# Changes to an antibody Fv at its interface with GldC

The binder covers a largely helical surface of the bacterial gliding motility protein GldC, where aromatic and aliphatic side chains lie among charged ones.

Target sequence: MSKEAEIKFLIKLDDKGVPGDIYWSASESGMDGYVPCDSLMISVWDRSEKNTMSVDLWTNRMQVGEMNAHFYFSLMKMADTYLRATGNQELSDMIRNFAGEFAKRFEEFASKNG

Starting Fv: VH: QVQLQQSDAELVKPGASVKISCKASGYTFSSYPMHWAKQKPEQGLEWIGYILPVFDITKYNEKFKGKATLTADKSSSTAYMQLNSLTSEDSAVYFCKRDPYDHWGQGTTLTVSS VL: DIQMTQSPASLSVSVGETVTITCRASENINKYLAWYQQKQGKSPQLLVYAANILKDGVPSRFSGSGSGTQYSLKINSLQSEDFGSYYCQHDYNYPWTFGGGTRLEIK

All structures and outcomes here reflect a model's predictions, not laboratory measurements. Binder residues are marked VH or VL and numbered sequentially along each chain; unmarked residues belong to GldC. Each step modifies the template, the best design so far, and is compared with it.

## Step 1: VH Ser30Arg and VL Tyr32Phe

VH Ser30Arg with VL Tyr32Phe is expected to weaken the complex greatly. In the template, VH Ser30 hydrogen-bonds to Glu107, and VL Tyr32 to Lys77 and Arg84. The variant cannot be placed reliably; losing either hydroxyl could contribute.

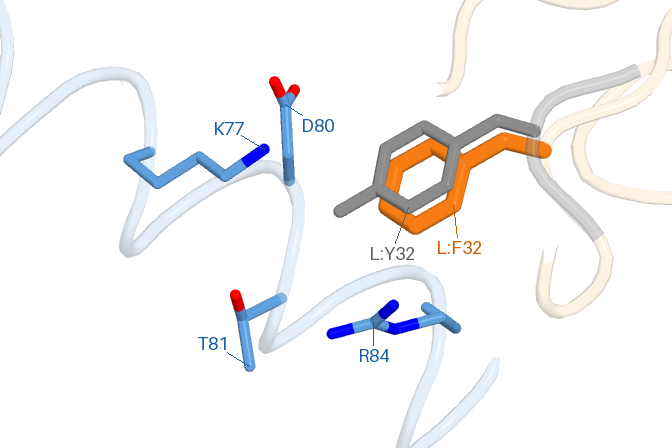
VL Tyr32Phe, with the old side chain gray, the new one orange, and target residues including Lys77 and Arg84 blue. The close-ups each come from a single predicted structure, whose polar contacts are dashed; some don't hold up in repeat predictions, and the text doesn't count them.

## Step 2: VH Ser30Thr, VH Val54Leu and VL Asn30Val

For VH Ser30Thr, VH Val54Leu and VL Asn30Val together, the predicted effect is strongly unfavorable. VH Val54 ordinarily rests against Ala103, Phe106 and Glu107, and VL Asn30 has a backbone hydrogen bond with Arg84. No dependable arrangement emerges, perhaps because the larger VH residues crowd their shared partner, Glu107.

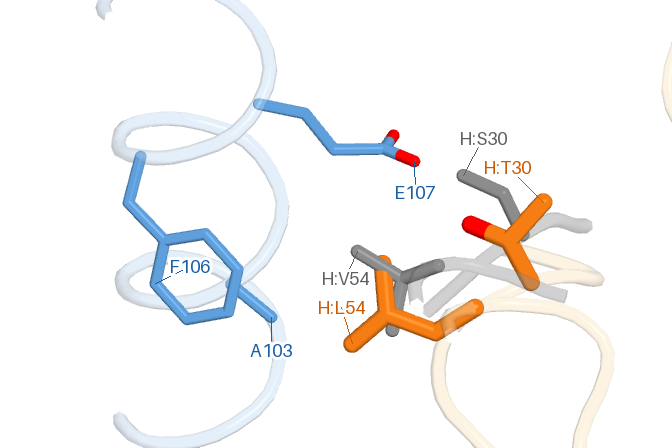
VH Val54Leu and VH Ser30Thr beside Ala103, Phe106 and Glu107.

## Step 3: VH Ser31Met and VL Asn30Glu

The variant carrying VH Ser31Met and VL Asn30Glu is predicted to bind far worse. VH Ser31 sits against Gly100 and hydrogen-bonds to its backbone. Methionine may be too long there, although the variant's geometry is uncertain.

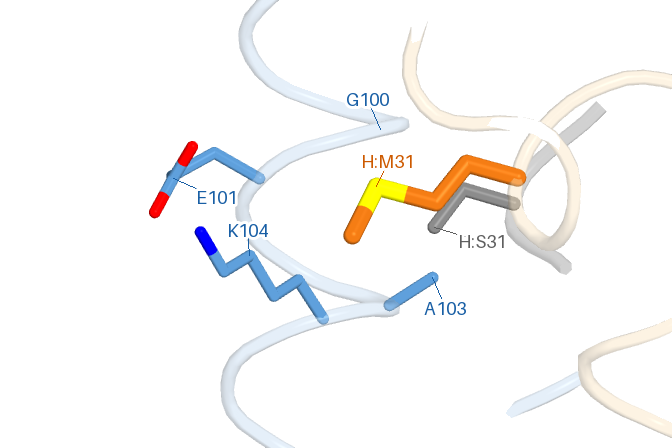
VH Ser31Met near Gly100, Ala103 and Lys104.

## Step 4: VH Thr28Asp and VH Leu52Val

With VH Thr28Asp and VH Leu52Val, computed binding is weaker than the template's. VH Asp28, despite its complementary charge, only grazes Lys104, where threonine packed. The shorter VH Val52 keeps Phe73 but loses Tyr72. Elsewhere, VH Tyr32 leaves Gly100 and VH Tyr101 loses its hydrogen bond to Arg96, suggesting a generally looser fit.

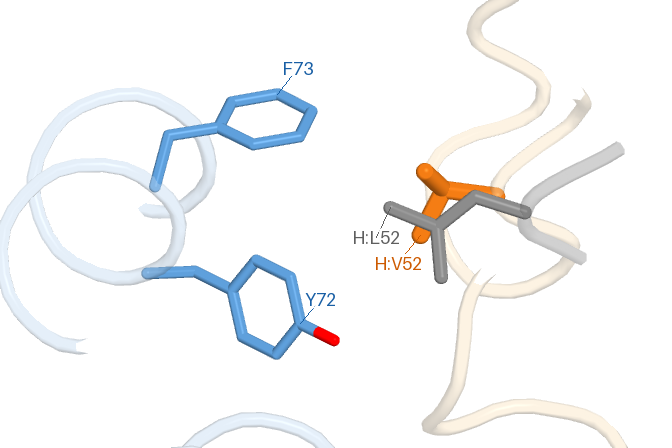
VH Leu52Val beside Tyr72 and Phe73.

## Step 5: VH Leu52Asp, VH Val54Gly and VL Asp56Met

With VH Leu52Asp, VH Val54Gly and VL Asp56Met in place, modelled binding is much poorer, and no clear pose results. VL Asp56 only skims Gln89 in the template, so the likelier cause is CDR-H2, which trades hydrophobic packing for a charge and a gap.

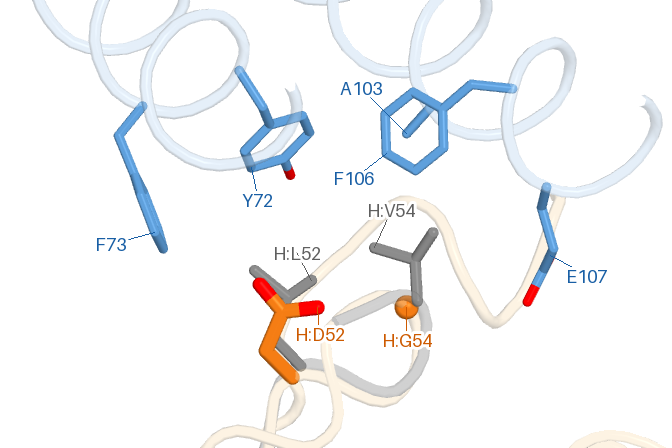
VH Leu52Asp and VH Val54Gly overlaid on the template's pose, near Tyr72, Phe73 and Phe106.

## Step 6: VH Phe55Glu

VH Phe55Glu is expected to weaken the complex severely. This CDR-H2 ring nestles against Asn68, Ala69, Tyr72 and Phe106. With glutamate the Fv has no trustworthy placement, probably because a carboxylate is costly to bury in this mostly nonpolar patch.

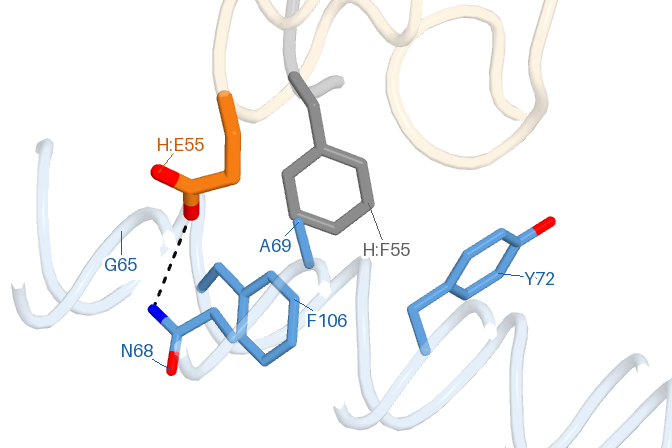
VH Phe55Glu among Asn68, Ala69, Tyr72 and Phe106.

## Step 7: VL Ala50Leu and VL Leu54Thr

For VL Ala50Leu with VL Leu54Thr, the prediction is about neutral, and the template stays. In CDR-L2, VL Leu50 reaches Asp80 and Arg84, where alanine had no steady contact, and VL Thr54 gains a backbone hydrogen bond with Gln89. Losses may offset these gains, including CDR-H3 packing against Asp93 and Arg96 and the bond from VL Tyr32 to Arg84.

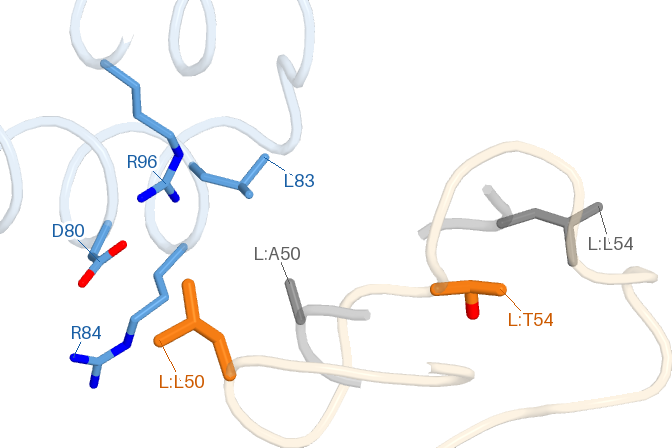
VL Ala50Leu and VL Leu54Thr with Asp80, Leu83 and Arg84.

## Step 8: VH Ser31Arg, VH Pro33Ala and VH Tyr50Ile

The variant combining VH Ser31Arg, VH Pro33Ala and VH Tyr50Ile is predicted to bind far worse. Its position on GldC is unresolved. Arginine may not fit against Gly100, while VH Pro33 and VH Tyr50, which make little or no target contact, may support the loops.

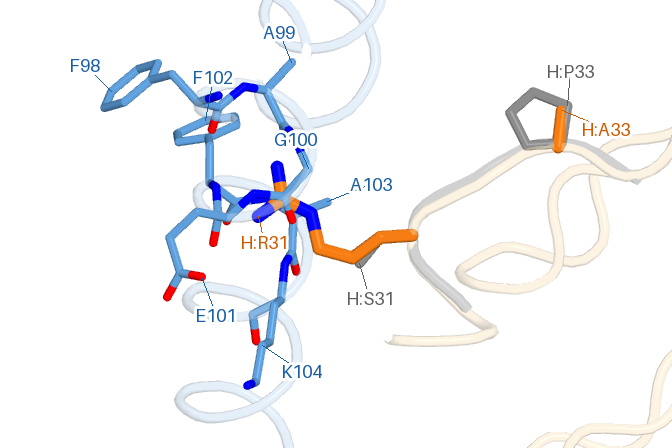
VH Ser31Arg and VH Pro33Ala overlaid on the template's pose, near Gly100, Ala103 and Lys104.

## Step 9: VH Pro100Asn and VL Lys55Glu

With VH Pro100Asn and VL Lys55Glu, computed binding improves, and both enter the template. Their own contacts do not explain this: VH Asn100 merely brushes Arg96, where proline packed, and VL position 55 has no steady partner before or after. The benefit may arise indirectly at Arg84, which loses its hydrogen bond with VL Tyr32 but gains a salt bridge with VL Asp91, plus packing and a backbone hydrogen bond with VL Lys31.

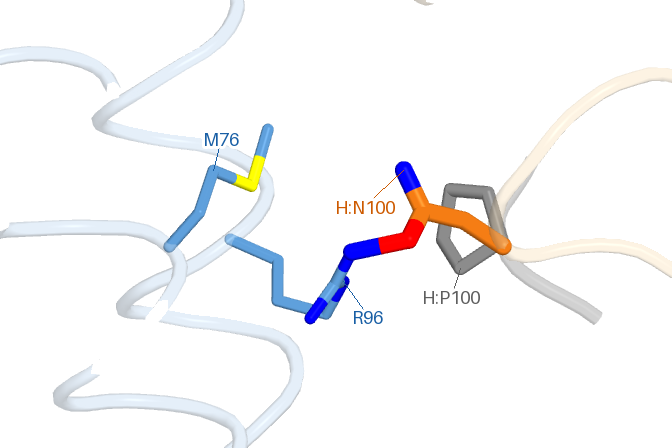
VH Pro100Asn near Met76 and Arg96.

## Step 10: VH Ser31Gly, VH Tyr32Asp and VL Tyr32Glu

Once VH Ser31Gly, VH Tyr32Asp and VL Tyr32Glu are introduced, modelled binding falls sharply, leaving no credible pose. In the template, VH Tyr32 covers Met76, and VL Tyr32 lies against Asp80 and Arg84. Short acidic side chains probably suit neither nonpolar Met76 nor like-charged Asp80.

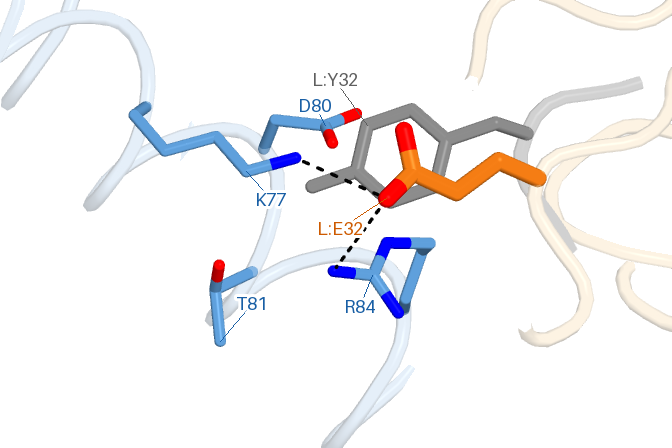
VL Tyr32Glu beside Lys77, Asp80 and Arg84.

## Step 11: VH Ser31Val

VH Ser31Val is expected to strengthen the complex, and it is carried forward. This CDR-H1 residue retains its backbone hydrogen bond with Tyr72 and extends its packing from Gly100 to Ala103 and Lys104. A compact, branched side chain appears to fill the space over this helix better than serine does.

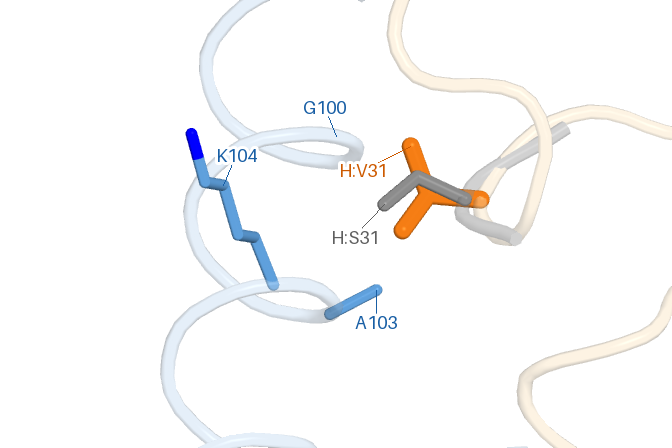
VH Ser31Val against Gly100, Ala103 and Lys104.

## Step 12: VH Ser30Leu and VL Tyr32Pro

For VH Ser30Leu with VL Tyr32Pro, the predicted effect is strongly unfavorable. VH Leu30 touches Glu107 without serine's hydrogen bond. VL Pro32 still meets Arg84 but gives up Lys77 and Asp80, and Arg84 loses its polar links to VL Lys31 and VL Asp91. Nonpolar contact seems a poor substitute at these charged sites.

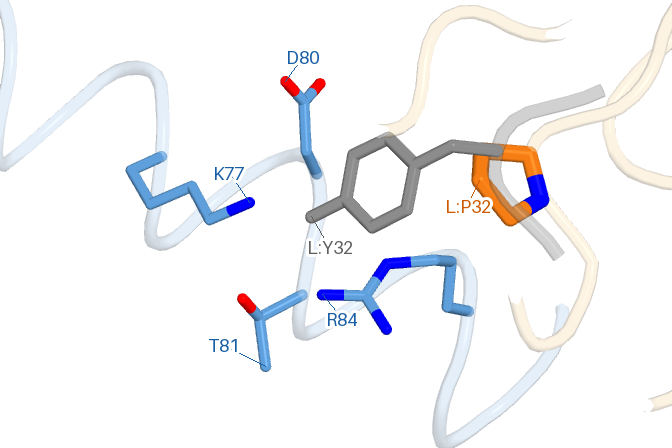
VL Tyr32Pro beside Lys77, Asp80 and Arg84.

## Step 13: VH Thr28Tyr, VH Asn100Pro and VH Tyr101Trp

The variant with VH Thr28Tyr, VH Asn100Pro and VH Tyr101Trp is predicted to bind better and becomes the template. The replaced residues made only glancing contacts. Now VH Tyr28 lies against Lys104 and hydrogen-bonds to Glu107, the restored VH Pro100 meets Met76 and Arg96, and VH Trp101 hydrogen-bonds to Asp93 while covering Arg96 and Asn97. Rings bearing hydrogen-bond donors plausibly suit this charged surface, though no single change can be credited.

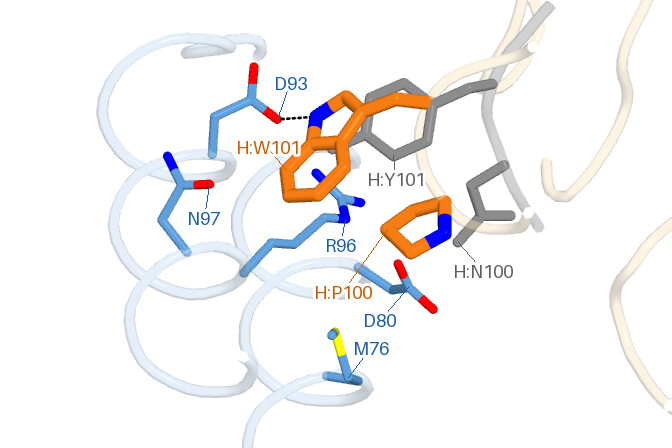
VH Tyr101Trp and VH Asn100Pro with Met76, Asp93, Arg96 and Asn97.

## Step 14: VH Tyr28Phe and VH Phe55Ile

With VH Tyr28Phe and VH Phe55Ile, computed binding drops far below the template's. The pair removes a hydroxyl able to bond with Glu107 and the ring facing Tyr72 and Phe106. The resulting structure is too uncertain to assign contacts.

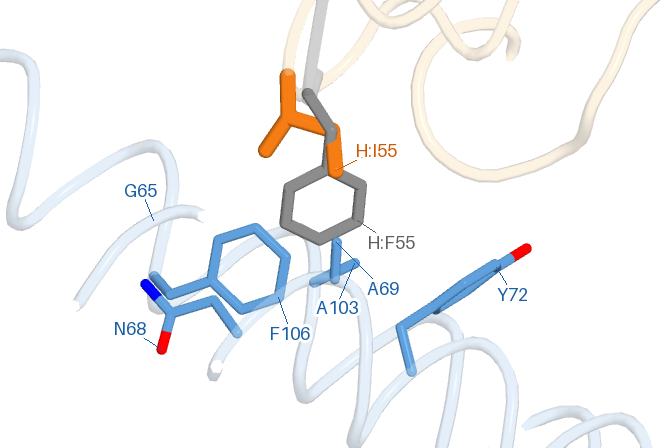
VH Phe55Ile near Ala69, Tyr72 and Phe106.

## Step 15: VH Phe55Asn

With VH Phe55Asn in place, the Fv is predicted to bind much worse and finds no convincing orientation. Asparagine is uncharged yet fares like glutamate, suggesting that the patch around Tyr72 and Phe106 needs hydrophobic bulk.

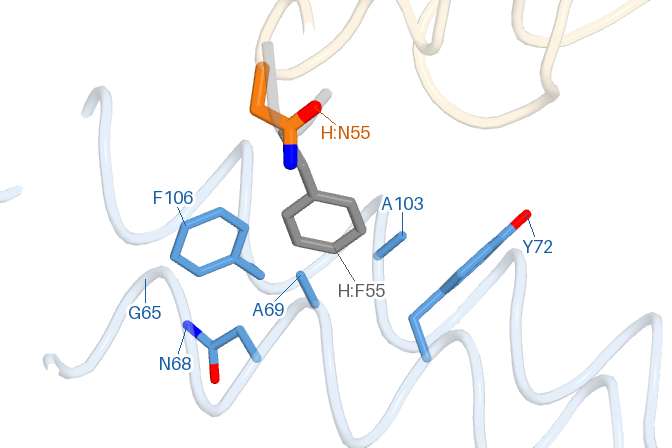
VH Phe55Asn overlaid on the template's pose, near Ala69, Tyr72 and Phe106.

## Step 16: VH Phe55Ile

VH Phe55Ile alone is expected to weaken the complex. Isoleucine holds Ala69 and Phe106 but loses Asn68 and Tyr72, and VH Ile57 parts from Phe73. An aliphatic group apparently replaces the ring only in part. The larger drop in step 14 implies that the VH Tyr28 hydroxyl matters, at least alongside this change.

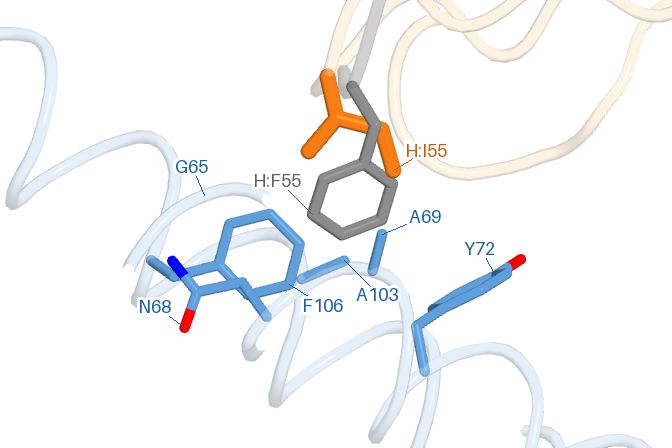
VH Phe55Ile among Asn68, Ala69, Tyr72 and Phe106.

## Step 17: VH Leu52Ala, VH Phe55Tyr and VL Lys31Ile

For VH Leu52Ala, VH Phe55Tyr and VL Lys31Ile together, the prediction is strongly unfavorable, with no reliable pose. Alanine may uncover Tyr72 and Phe73, tyrosine may bury a hydroxyl, and isoleucine may disturb the contact with Arg84. These effects cannot be separated.

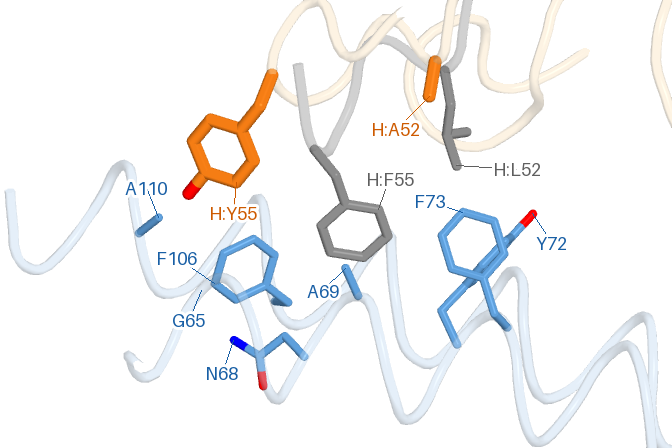
VH Phe55Tyr and VH Leu52Ala overlaid on the template's pose, near Tyr72, Phe73 and Phe106.

## The resulting Fv and what GldC favors

The best design is the template from step 13, carrying VH Thr28Tyr, VH Ser31Val, VH Tyr101Trp and VL Lys55Glu. It is predicted to bind far better than the starting Fv, and its interface is modelled with confidence.

Final Fv: VH: QVQLQQSDAELVKPGASVKISCKASGYYFSVYPMHWAKQKPEQGLEWIGYILPVFDITKYNEKFKGKATLTADKSSSTAYMQLNSLTSEDSAVYFCKRDPWDHWGQGTTLTVSS VL: DIQMTQSPASLSVSVGETVTITCRASENINKYLAWYQQKQGKSPQLLVYAANILEDGVPSRFSGSGSGTQYSLKINSLQSEDFGSYYCQHDYNYPWTFGGGTRLEIK

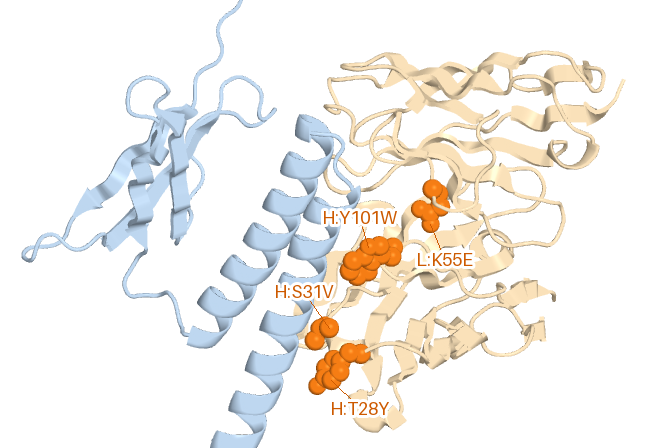
The final complex, with GldC pale blue, the Fv pale orange and side chains that differ from the start as orange spheres.

The predictions favor a hydrophobic CDR-H2, with VH Leu52, VH Val54, VH Phe55 and VH Ile57 covering the region of Tyr72, Phe73, Ala103 and Phe106. Single changes give the clearest evidence, supporting phenylalanine at VH 55 and compact valine at VH 31.

Around this patch, combined changes point to side chains with polar partners: VH Tyr28 and VH Ser30 at Glu107, VH Trp101 at Asp93, and VL Tyr32 at Lys77. Modelled salt bridges join VH Lys74 to Glu107 and VL Asp91 to Arg84. The predictions argue against polar or aliphatic replacements for VH Phe55 and, less directly, against shrinking VH Leu52, placing long side chains at VH 31, or replacing VH Ser30 and VL Tyr32.